Nanobody design against a BON domain-containing protein

The surface covered by the nanobody ran along an alanine-rich helix, through a short loop and onto the following strand of its target, a BON domain-containing protein from Streptosporangiaceae. All structures and effects on binding described here were computed, and none was measured.

Target sequence, possibly one domain of the protein: MSHEAPHHVEDHVASHHDAPHYVAARVQRALAEDERTYELGIRVDIRGDQLFLRGQVEGAERRAQVAAVAAENAPWLTVRNEVTVVEVREPGEEETL

Starting nanobody: EVQVVESGGGLVQPGGSLRLSCAASGFSSSSKILSIGWYRQAPGNQHERVAIIFLSGVTWYPDSVKGRFTISRDNAKNTGYLQMNSLKSEDTAVYYCATNDSSSVDLDRAYWGQGTQVTVSS

Here is the predicted structure of the unmutated complex.
């Protein structure tokens, strides 16, 4: 009796047949785990055929990568990138004159 | 100026094949094309996405074309390709290529070509 076997790696990959909440959770996990982003605080909301990204990141390049990772993990959706860029200054990074 | 130009459309019998090309140019030297997508529209219908490929190599197809269409890209040429096999009459449409780079993703818009006609008729 071998046919409940794990031949379903695809069962763990989000698809356009999955419920929006499952897809959003999958995208949030991808954003946390992908080397391009490592972002835990991005909120993902799916409405119709659109995927909204909200939150804050450091730098415009990171903002673009968040959208790219999300799009790759839900490629049937249109990504709306509402993530904002914030500048974080470290102590001593800007020497005062 | 950004330009996207489709080519390779034509008339073909059912069961036949066509290969579409999407040449993109005019992006800044610092930009990379993050995705190339193919869309189709038959008269009276809305646009339907039929393939997309990302810079990473990730692809997607709707069920209506999966297994028959294959998208690919040549990053050195900024060109995408759509291989369409086992064509059916319902594949008759104008096919459009759309591209995104970092700036277009940030502005929530894509660059579109003017389309190439594909007609599948016996």

Residues were numbered sequentially along each chain, without an antibody numbering scheme. Each round tested one mutation on the parent sequence, meaning the best design up to that point.

Round 1 tested S56D in the binder's CDR2, where serine hydrogen-bonded to target Glu72. Predicted affinity fell sharply, and the mutation was dropped. The variant could not be placed reliably on the target, plausibly because it set one negative charge against another.

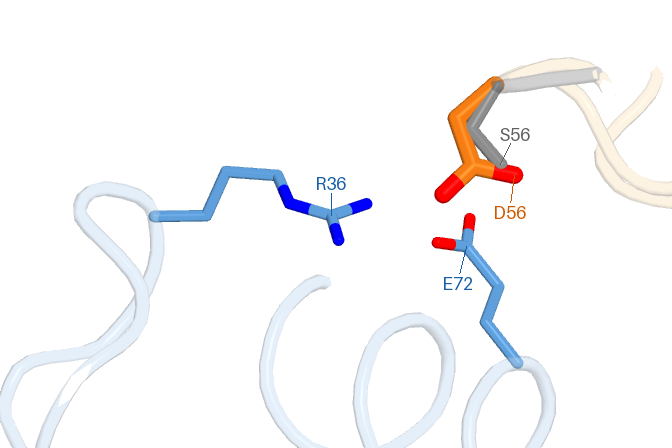
S56D overlaid on the parent pose near target Arg36 and Glu72, with the old side chain in gray, the new one in orange and target residues in blue. Only one of the repeated predictions is pictured each time, with dashes for its possible hydrogen bonds; the description keeps to bonds found in a majority of the models.

Round 2 made V58I at a CDR2 valine that rested against target Glu72. Predicted affinity held about steady, so valine stayed. Isoleucine kept the same contact, and its extra carbon seemed to add little, although some CDR3 contacts changed.

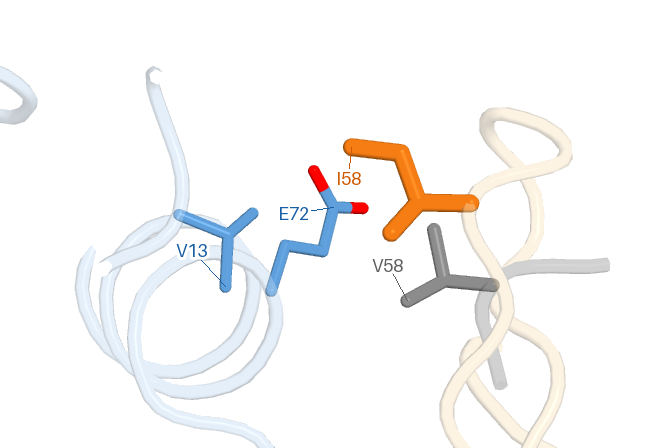
V58I with target Val13 and Glu72.

In round 3, D106E lengthened a CDR3 aspartate that lay against target Arg63 and formed a salt bridge with it. There was little change in predicted affinity, and aspartate was retained. Glutamate only grazed target Arg63 and Asn81, suggesting that the salt bridge contributed little.

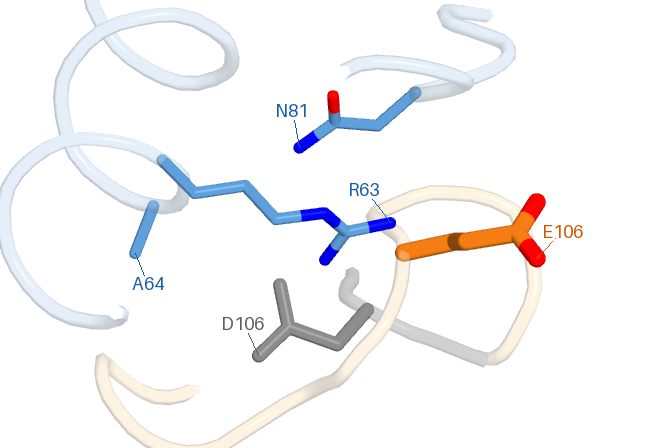
D106E with target Arg63, Ala64 and Asn81.

Round 4 tried V58Y at the valine beside target Glu72. Predicted affinity decreased, leaving the parent sequence unchanged. Tyrosine still met Glu72, but the binder shifted and its Asp106 lost contact with target Arg63. The ring may have been too bulky for a site that had accepted isoleucine.

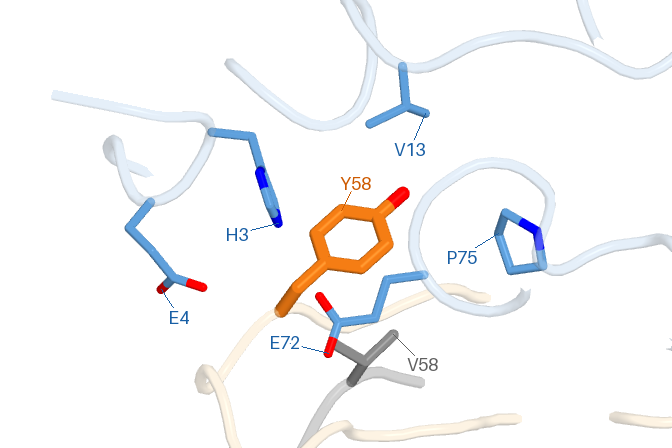
V58Y with target His3, Glu4, Val13, Glu72 and Pro75.

Round 5 introduced W60K in the framework, where tryptophan lay against target Pro75 and Trp76. A large fall in predicted affinity followed, and tryptophan stayed. No dependable binding arrangement emerged. A flexible, charged lysine probably could not replace the broad face that tryptophan offered those two rings.

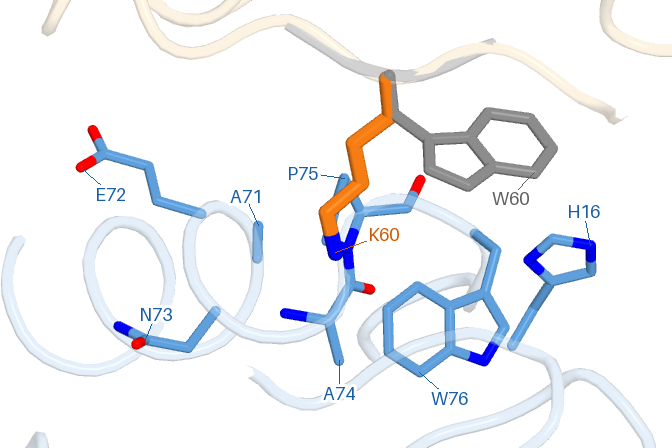
W60K overlaid on the parent pose, with target residues including His16, Pro75 and Trp76.

In round 6, D108E altered a CDR3 aspartate that touched target Arg80 and hydrogen-bonded to the backbone of target Asn81. Predicted affinity was essentially unchanged, and the mutation was set aside. Glutamate made only glancing contact with either residue. Elsewhere, binder Asp106 packed less against target Arg63, while the backbone of binder Val105 gained a hydrogen bond to that arginine, perhaps offsetting the losses.

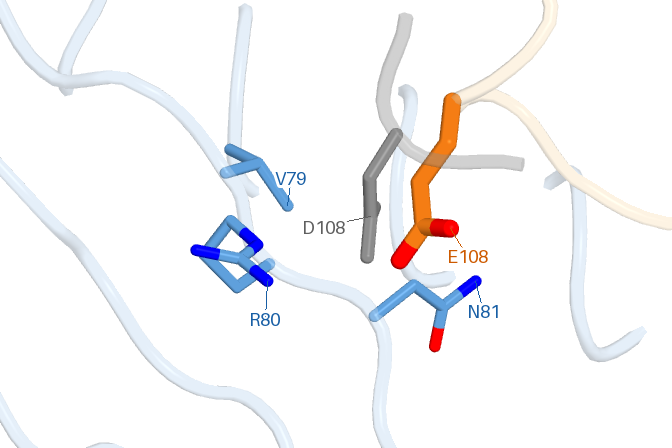
D108E with target Val79, Arg80 and Asn81.

Round 7 tested L34F at a CDR1 leucine with no consistent target contact. Predicted affinity rose, and L34F entered the parent sequence. Phenylalanine reached Ala68, Ala71 and Glu72 on the target helix, where the small alanines likely left room for a ring. The binder also shifted, its Trp60 gaining a hydrogen bond to target His16 and its Asp106 losing packing against target Arg63.

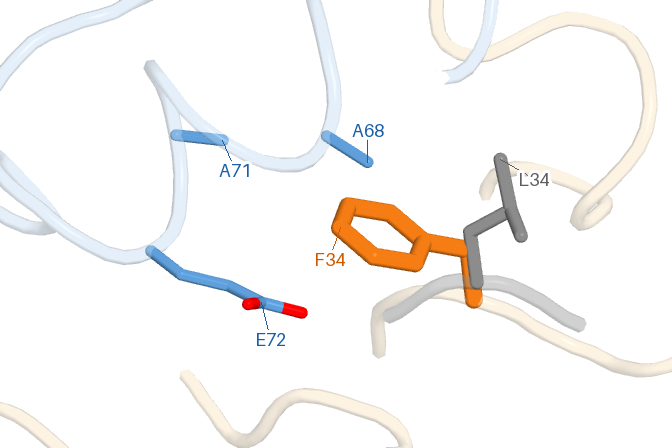
L34F with target Ala68, Ala71 and Glu72.

Round 8 made W60M at the tryptophan that now touched target His16 as well as Pro75 and Trp76. Predicted affinity decreased steeply, and the mutation was discarded. The modelled complex was too uncertain to assign contacts. Methionine is nonpolar but lacks a ring and a hydrogen-bond donor in its side chain, so hydrophobicity alone appeared insufficient.

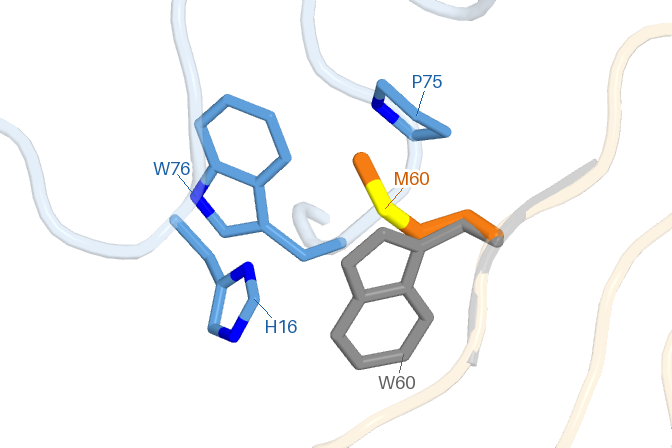
W60M overlaid on the parent pose near target His16, Pro75 and Trp76.

In round 9, V105P replaced a CDR3 valine that sat against target Ala67 and Ala68. Predicted affinity increased, and the mutation was carried forward with L34F. Proline kept both contacts and added target Ala64, although binder Asp106 lost its salt bridge to target Arg63. The compact ring probably suited the alanine patch and may also have stiffened the loop.

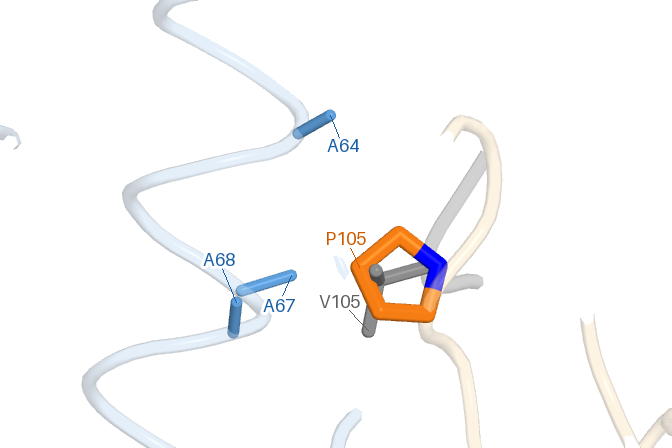
V105P with target Ala64, Ala67 and Ala68.

Round 10 tried L107P at a CDR3 leucine that had no lasting contact with the target. Predicted affinity fell, so leucine remained. Proline did touch target Val79, and the contacts alone did not explain the loss. Its constrained backbone, which lacks an amide hydrogen, may have been a poor match for the neighboring target strand.

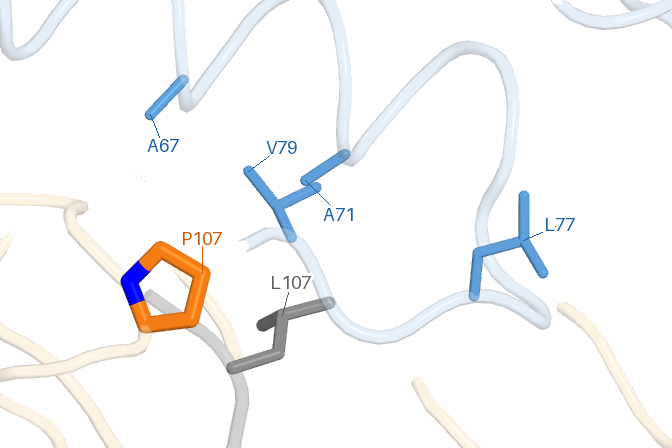
L107P with target Ala67, Ala71, Leu77 and Val79.

Round 11 introduced W60I where tryptophan contacted target His16, Pro75 and Trp76. The result was a large decrease in predicted affinity, and the parent sequence stood. No convincing bound structure was obtained, possibly because the short, branched side chain could not span the three target rings.

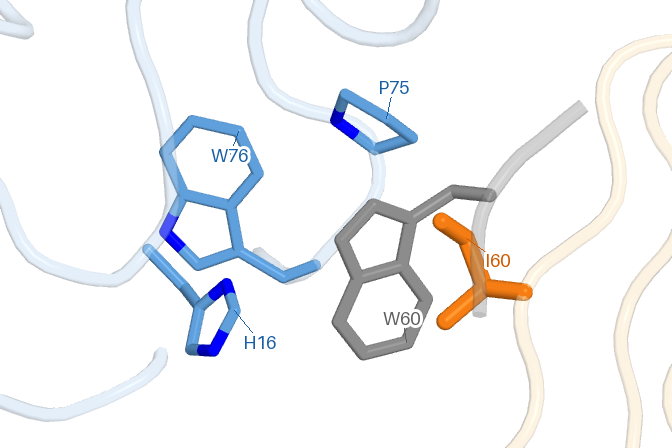
W60I with target His16, Pro75 and Trp76.

In round 12, D108Y replaced an aspartate that by then formed a salt bridge with target Arg80. Predicted affinity stayed roughly level, and the mutation was not kept. Tyrosine lay along target Thr78 and Arg80, while binder Trp60 lost its hydrogen bond to target His16. The added packing may have balanced the lost polar interactions.

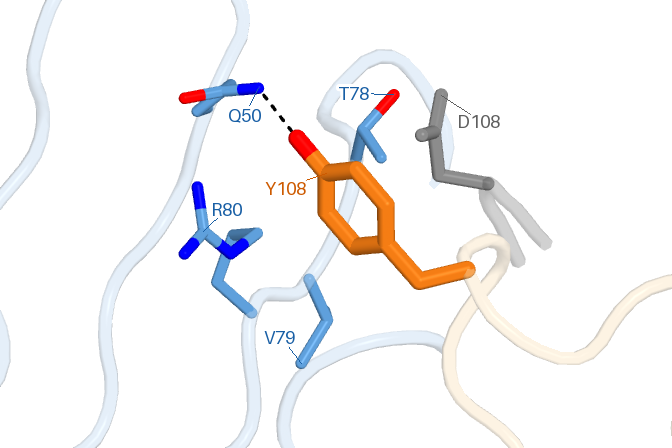
D108Y with target Gln50, Thr78, Val79 and Arg80.

Round 13 tested F54L in CDR2, where phenylalanine covered target Ala71, Glu72 and Pro75. With a rise in predicted affinity, the mutation joined L34F and V105P in the parent sequence. Leucine touched only Ala71 and Glu72, but binder Ile52 and Val58 now reached target Pro75. Binder Ser56 settled against target Glu72, which binder Phe34 no longer touched. The smaller side chain seemed to let the rest of CDR2 sit closer.

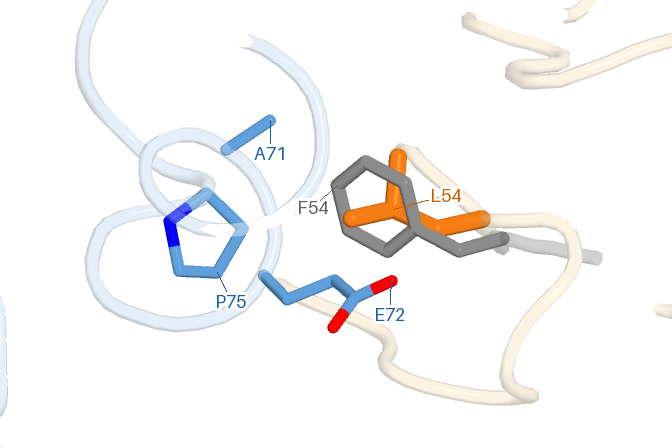
F54L with target Ala71, Glu72 and Pro75.

Round 14 made L107Y at a leucine that now leaned on target Thr78. Predicted affinity hardly moved, and leucine was retained. Tyrosine contacted target Thr78 and Arg80, and its backbone hydrogen-bonded to that of target Val79. Why these extra contacts brought no gain was unclear.

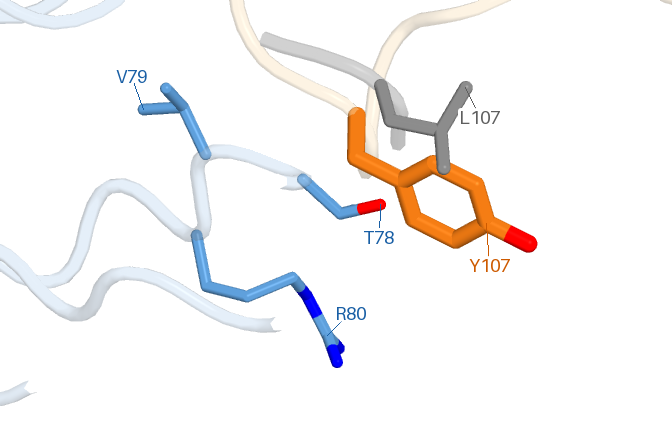
L107Y with target Thr78, Val79 and Arg80.

In round 15, I52M changed the CDR2 isoleucine that rested on target Pro75. Predicted affinity decreased, and the mutation was dropped. Methionine scarcely reached the proline, suggesting that the stiffer, branched isoleucine filled this space better.

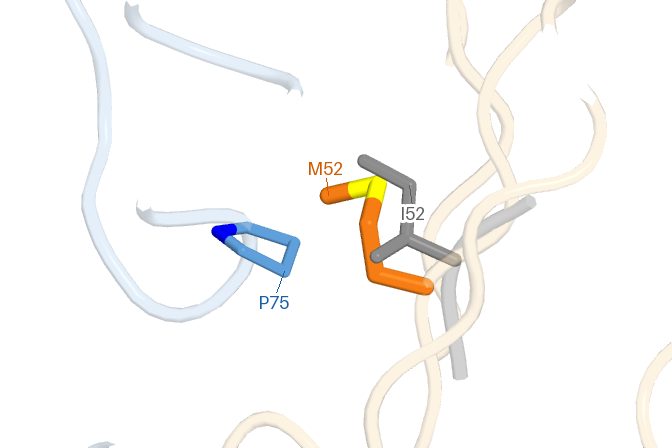
I52M with target Pro75.

Round 16 tried W60H at the tryptophan that nestled against target His16, Pro75 and Trp76 and hydrogen-bonded to His16. Predicted affinity fell by a wide margin, so tryptophan stayed. Histidine still touched Pro75 and Trp76 but lost both interactions with target His16. Its single ring was probably too small and polar to substitute.

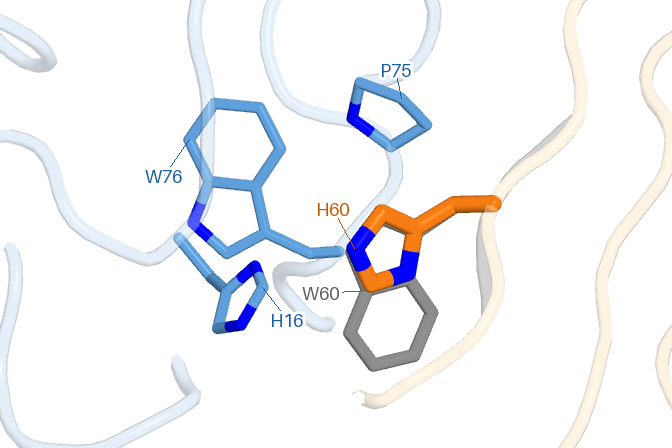
W60H with the parent binder overlaid on the variant's pose, near target His16, Pro75 and Trp76.

The best design overall carried L34F, F54L and V105P. Its predicted affinity was far higher than that of the starting nanobody, and its interface was modelled with confidence.

Final nanobody: EVQVVESGGGLVQPGGSLRLSCAASGFSSSSKIFSIGWYRQAPGNQHERVAIILLSGVTWYPDSVKGRFTISRDNAKNTGYLQMNSLKSEDTAVYYCATNDSSSPDLDRAYWGQGTQVTVSS

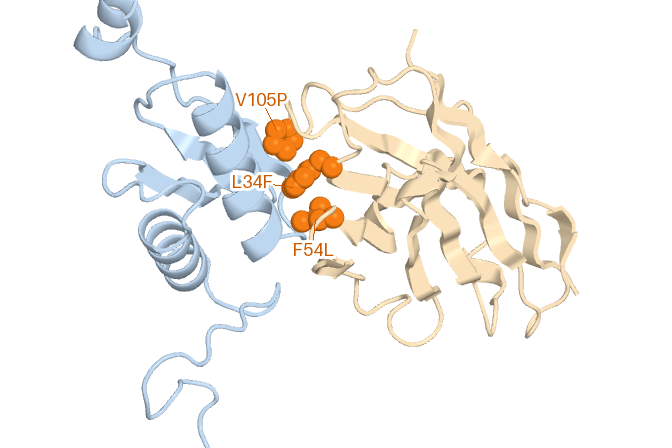
The whole final complex, with the target in pale blue, the binder in pale orange and the L34F, F54L and V105P side chains as orange spheres.

Overall, the predictions favored nonpolar side chains sized to fit the target helix. Binder Phe34 covered target Ala68 and Ala71, binder Pro105 covered target Ala64, Ala67 and Ala68, and leucine did better than phenylalanine at binder position 54. At the target loop, they favored branched residues at binder positions 52 and 58 against Pro75, and above all Trp60, for which lysine, methionine, isoleucine and histidine were all poor substitutes. The final model also had framework hydrogen bonds from binder Arg49 to target Thr78 and the Trp76 backbone, and from binder Asp63 to target His16 and His17, though neither position was varied.

Toward the target strand the predictions were more permissive, accepting glutamate at binder position 106, tyrosine at 107 and either at 108 without clear gain. The binder changes to avoid, by the same predictions, were replacing Trp60, placing aspartate at 56 opposite target Glu72, and introducing methionine at 52, tyrosine at 58 or proline at 107.